The target was an ESAT-6-like protein from an unclassified Rhodococcus.

Target sequence: MRTDVAHMHATATRVSVLADELWDDVESLRREAEAVMTMDWTGEASDSHAALWQEWVESARAVIGALSGDATLIHRAADQYDAAEVTSASAISKLNMD

Starting binder sequence: DDDDDEEFEKLIRLIATLKKIQKKAKAAFKELPPVFNATDESKEEAEKIEENMKEMKEAGKKIISAFEKSEDAEEEEKKKKKKKKKKKKK

Here is the predicted structure of the unmutated complex.
């Protein structure tokens, strides 16, 4: 149980780090795509290619947000496993009291 | 013409980087499977991530398709100019 909890936290931390790196990668790609188009991202003269790149960027950020959210859920699940183990121990102690 | 080739190569590198990011996101998601079976909440989040990745892949396909259409249109334009013997100096 405790080894599993430590593994859960380590995995969540690793995924959180990967999400941060992906966020930077997406921002860098966004900037490079903007430079290639030689247009502002939202300018009047933007073409269908600029709109498609923005759509992808938004979708990629949604994936990254979901990965970060799941890392948080994994941390919470690990804490819940610890809490369940403490609760079971407490319930046993109470039975022994009376 | 050289400028066209340079911009084309930049677009190829952008698509390669896009694919690399999609691979990295998939790899990050694969780091999760041993833990995903732990709770129903984790299962729901896994489905959400998979759905979001599907949408990202579909958006990436639109970029790649638009790029391929632009490449085909560029090549078709060159063929039309050769056949018409180019009277641009008129």
């Amino acid at each position: 149980m405790r080894t599993d909890v430590a593994h859960m936290h380590a995995t969540a931390t690793r995924v959180s780090v990967l999400a941060d790196e992906l966020w930077d990668d997406v921002e860098s790609l966004r900037r490079e795509a903007e430079a290639v188009m030689t247009m502002d991202w939202t300018g009047e003269a933007s073409d269908s290619h600029a709109a498609l790149w923005q759509e992808w960027v938004e979708s990629a950020r949604a994936v990254i947000g979901a990965l970060s959210g799941d890392a948080t859920l994994i941390h919470r699940a690990a804490d819940q496993y610890d809490a369940a183990e403490v609760t079971s121990a407490s319930a046993i102690s109470k039975l022994n009291m009376d | 013409d050289d400028d066209d080739d340079e911009e084309f190569e930049k677009l190829i590198r952008l698509i390669a980087t896009l694919k690399k990011i999609q691979k990295k996101a998939k790899a990050a998601f694969k780091e999760l499977p041993p833990v995903f079976n732990a709770t129903d909440e984790s299962k729901e989040e896994a489905e959400k991530i998979e759905e979001n990745m599907k949408e990202m892949k579909e958006a990436g396909k639109k970029i790649i398709s638009a790029f391929e259409k632009s490449e085909d249109a560029e090549e078709e334009e060159k063929k039309k100019k050769k056949k018409k013997k180019k009277k641009k100096k008129k």

Nothing was measured in the laboratory: all structures were predicted, and each effect was judged from the modelled interface.

## Step 1: K10H, L18T and K24D

Swapped into the starting binder, the first baseline, K10H, L18T and K24D greatly impaired predicted binding. The pose shifted, and H10 touched target E32 and W53 as well as V36. T18 replaced leucine's nonpolar contact with target W53 and W56 by a hydrogen bond to W56, while D24 lost lysine's salt bridges to target E21 and D25. Poorer burial and lost charge pairing were both plausible causes.

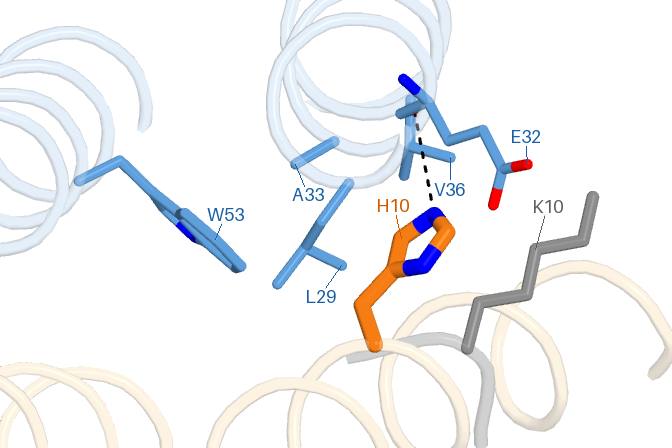
K10H near target E32, V36 and W53, with the old binder overlaid on the new pose (old side chain gray, new orange, target blue). In every panel, a dashed line is a polar contact in that particular model; the text counts only contacts that most of the models share.

## Step 2: L18Q, E55K and M56I

When L18Q, E55K and M56I were introduced, predicted binding declined sharply, and the binder could not be placed reliably. Binder L18 had lain against target W53 and W56, and binder M56 against target W56, S59, A60 and V63, whereas binder E55 only grazed target S59. A polar residue at position 18 was again suspect, although not tested alone.

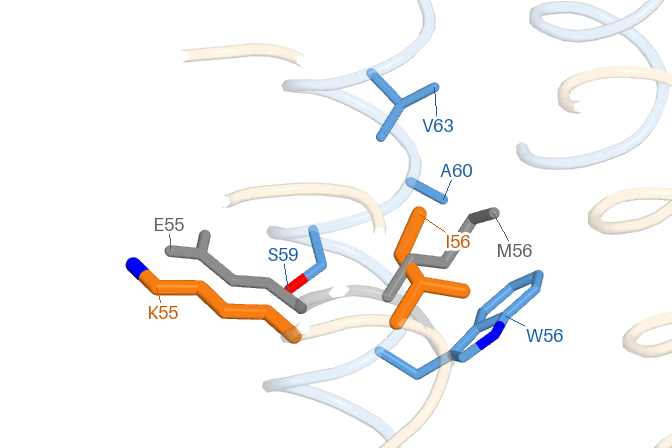
M56I and E55K with target W56, S59, A60 and V63.

## Step 3: E41S

Following E41S, the binder was expected to bind about as tightly as the baseline. The glutamate had only brushed target L73 and the serine made no lasting contact, so little appeared to be at stake.

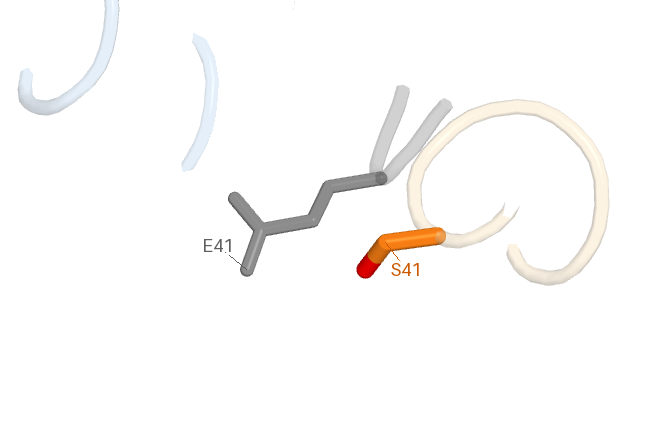
E41S, with no target residue close enough to draw.

## Step 4: I63F

The I63F substitution impaired predicted binding. Isoleucine had fitted against target L52, W53 and W56; phenylalanine retained L52 and W53 but lost W56, and binder L14 lost target W53. The ring probably suited this hydrophobic site less well than a compact aliphatic side chain.

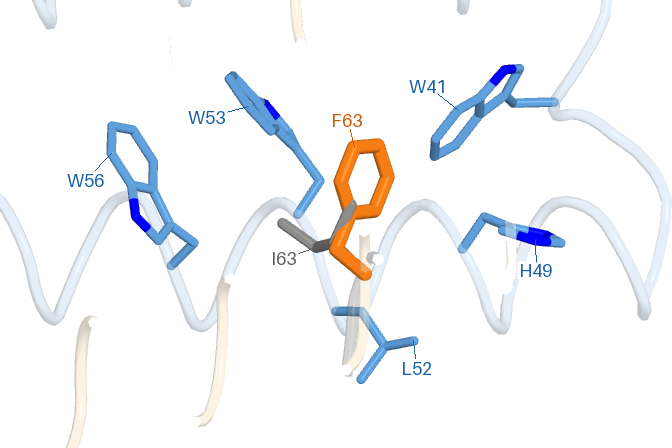
I63F among target W41, H49, L52, W53 and W56.

## Step 5: Q22N

When Q22N was introduced, predicted binding declined. Glutamine had rested against target W56 and hydrogen-bonded to it. Asparagine, one methylene shorter, scarcely reached that residue, suggesting that the amide needed the longer side chain.

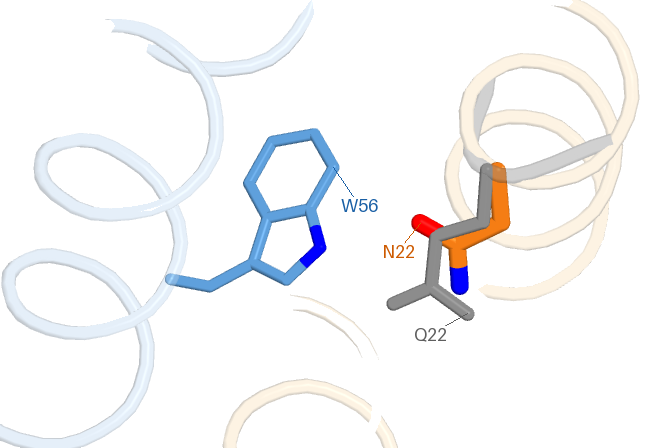
Q22N beside target W56.

## Step 6: E45S

Following E45S, expected affinity stayed near the baseline. Serine replaced a like-charge approach to target D70 with a hydrogen bond, but gave up glutamate's packing against target D70 and L73. These effects may have cancelled.

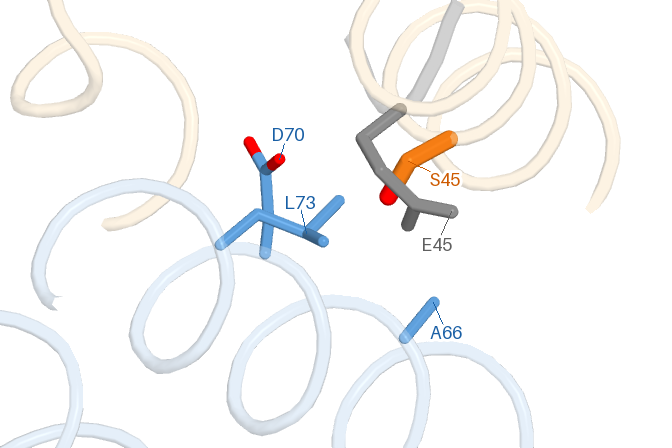
E45S with target A66, D70 and L73.

## Step 7: M56F

The M56F substitution did not appreciably alter predicted binding. Phenylalanine covered target W56, S59, A60 and V63 just as methionine had, suggesting that either nonpolar side chain served this surface.

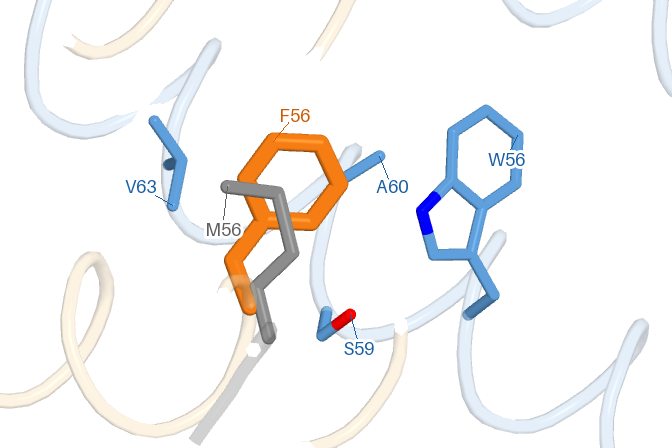
M56F against target W56, S59, A60 and V63.

## Step 8: L14K, K62E and F67A

When L14K, K62E and F67A were introduced, predicted binding fell steeply. K14 gained a salt bridge to target E32 but lost leucine's contacts with target A33 and V36, and brought a charge beside target L29 and W53. K62E turned a salt bridge with target E55 into a like-charge approach and lost contact with target L52. Position 67 only skimmed target H49 with either residue, making the other two substitutions likelier causes.

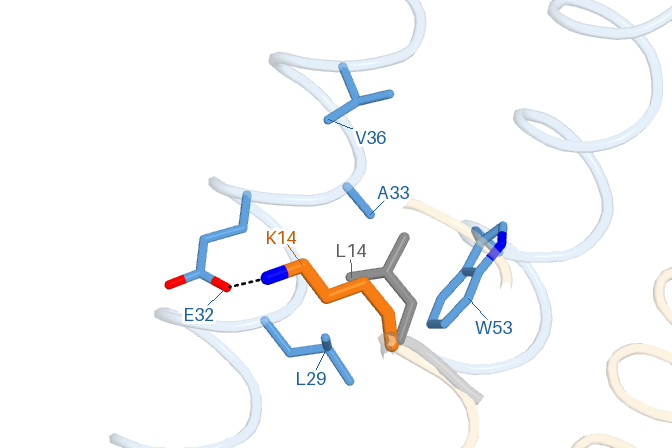
L14K among target L29, E32, A33, V36 and W53.

## Step 9: I21K, A25V and E41I

Following I21K, A25V and E41I, the binder was predicted to bind far less tightly, and no dependable pose emerged. Binder I21 had nestled among target D25, V26, L29 and W56, whereas binder A25 and E41 made only marginal contacts. Placing a charge in that largely nonpolar site was a likely, though unisolated, cause.

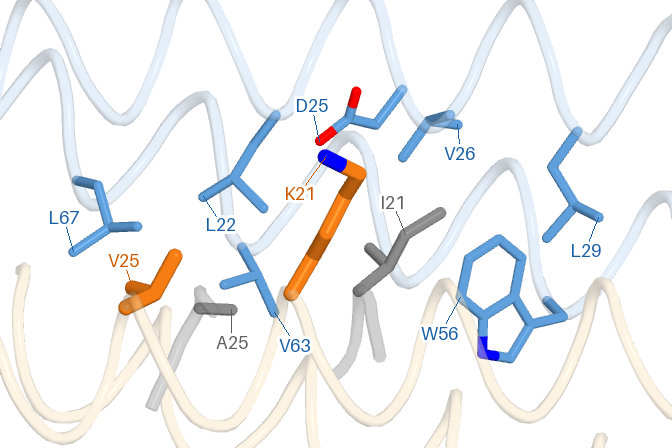
I21K and A25V overlaid on the earlier pose, near target L22, D25, V26, L29, W56, V63 and L67.

## Step 10: A66Y

The A66Y substitution left predicted binding essentially unchanged. Tyrosine lay against target H49 and L52, which alanine had hardly reached. The contacts did not explain why this brought no benefit.

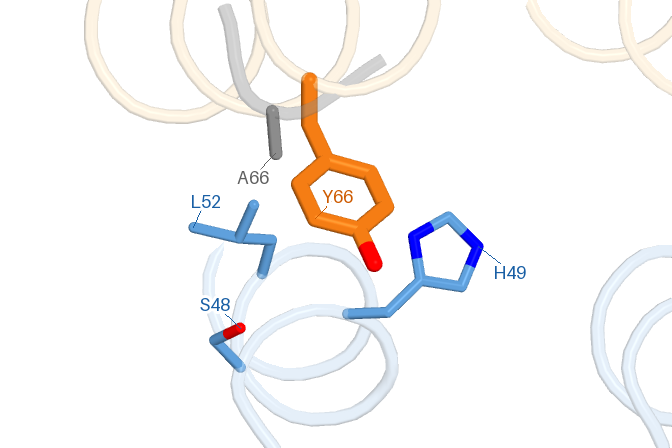
A66Y near target S48, H49 and L52.

## Step 11: L18M, E31F and F36Y

When L18M, E31F and F36Y were introduced, predicted binding improved, and this variant became the baseline. M18 preserved the contacts with target W53 and W56, unlike the threonine tried earlier. F31 settled against target L18, which glutamate had only grazed, and Y36 contacted target I74 where phenylalanine had met target D70. Better hydrophobic coverage may have helped, but no single substitution could be credited.

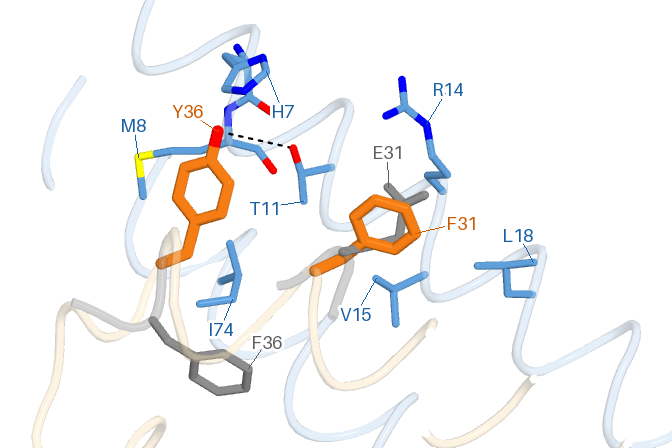
E31F and F36Y with target H7, M8, T11, R14, V15, L18 and I74.

## Step 12: K88I

Following K88I, the binder was expected to bind about as tightly as the new baseline. Neither side chain at this C-terminal position engaged the target consistently. A hydrogen bond between binder S42 and target D70 disappeared without evident cost.

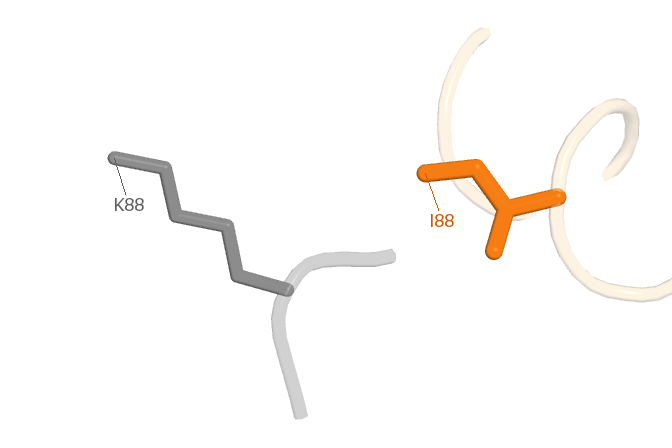
K88I, with the old binder overlaid on the new pose and no target residue close enough to draw.

## Step 13: A38I

The A38I substitution had little effect on predicted binding. Alanine in this binder loop had brushed target A77, and isoleucine also approached target M8 and Y81. These contacts were probably too glancing to matter.

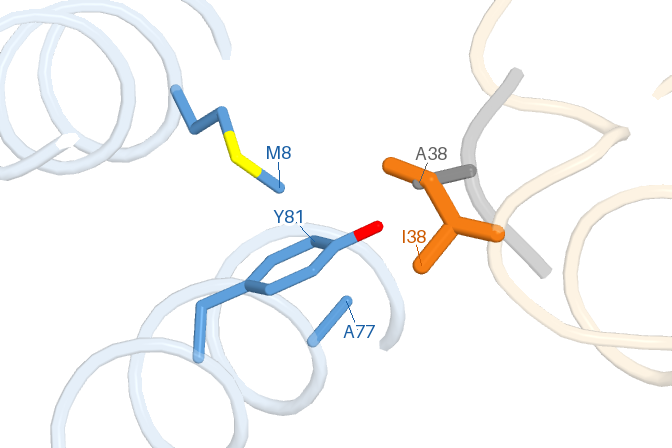
A38I near target M8, A77 and Y81.

## Step 14: L32I

When L32I was introduced, predicted binding improved, and the substitution was carried into the baseline. Isoleucine kept leucine's contact with target V15 but lost that with target D70. Binder F31 moved from target L18 to T11, and binder A25 and E45 gained contacts with target L22 and G69, respectively. The β-branched residue may have seated the loop and its neighbours better, since its own contacts did not explain the gain.

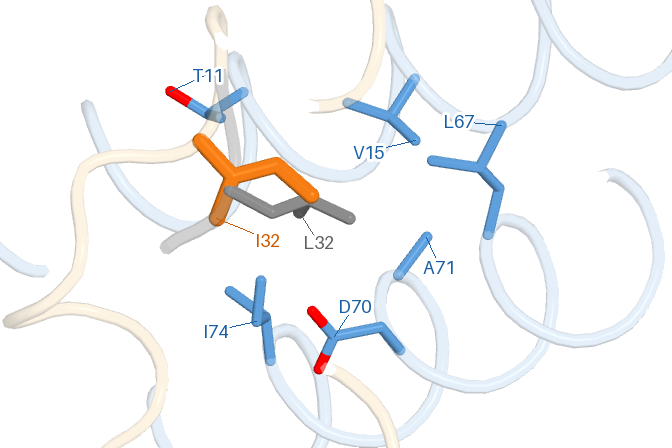
L32I among target T11, V15, L67, D70, A71 and I74.

## Step 15: K80L

Following K80L, expected affinity remained about that of the baseline. Neither residue made a persistent contact, so the added hydrophobicity apparently found no partner on the target.

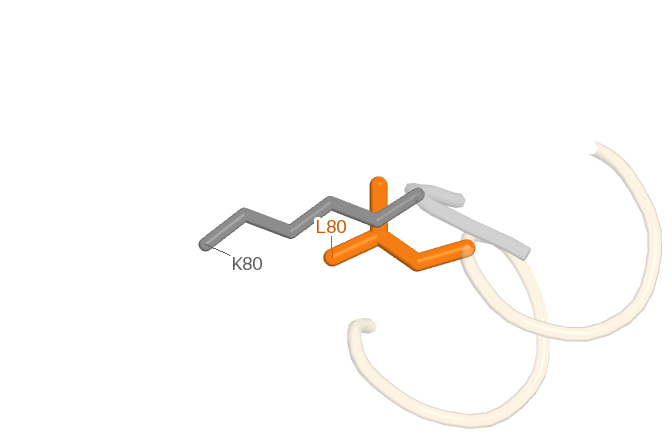
K80L, with no target residue close enough to draw.

## Step 16: E7A, A25V and K84Q

Swapped into the baseline, E7A, A25V and K84Q left predicted binding about the same. A7 still touched target D40, without glutamate's like charge, and V25 added target V63 to the existing contact with target L22. Position 84 remained off the interface. Lost contacts, including the salt bridge from binder K24 to target E21, may have offset any gains. Valine's tolerance here strengthened the suspicion of I21K in step 9.

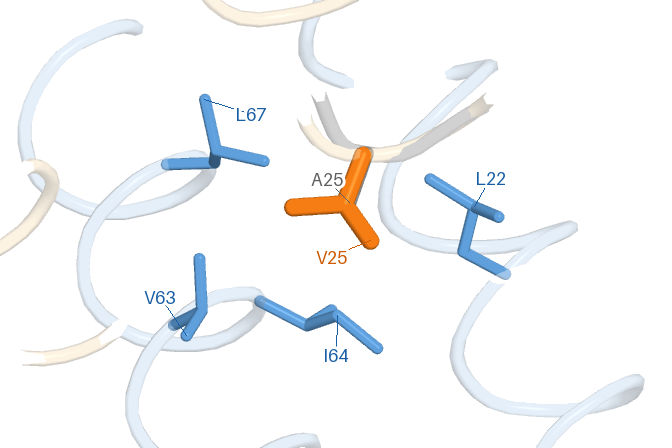
A25V with target L22, V63, I64 and L67.

## Final design

The best design was that of step 14, carrying L18M, E31F, L32I and F36Y. Its interface was modelled with confidence, and its predicted binding far exceeded that of the starting binder.

Final binder sequence: DDDDDEEFEKLIRLIATMKKIQKKAKAAFKFIPPVYNATDESKEEAEKIEENMKEMKEAGKKIISAFEKSEDAEEEEKKKKKKKKKKKKK

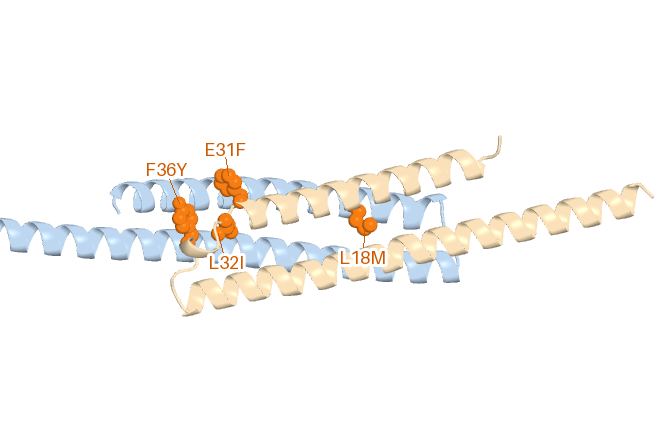
The final complex, with the target pale blue, the binder pale orange and side chains differing from the start as orange spheres.

## What the predictions favored

The predictions favored a hydrophobic face, formed by binder L14, M18, I21, M56 and I63, over target L29, W53, W56 and V63. Position 18 accommodated leucine or methionine, position 56 accepted methionine or phenylalanine, and position 63 preferred isoleucine to phenylalanine. Position 22 favored glutamine, long enough to hydrogen-bond to target W56.

Around this core, binder K10, K24 and K62 paired with target D40, E21/D25 and E55, respectively. At the loop end, the favored arrangement placed binder I32 against target V15, F31 against target T11 and R14, and Y36 against target H7, M8, T11 and I74.

The predictions argued against polar or charged residues at binder positions 14, 18 and 21, and against acidic residues at 24 and 62, although these were only tested in combinations. Extra hydrophobic bulk at binder positions 38, 66, 80 and 88 offered no predicted advantage.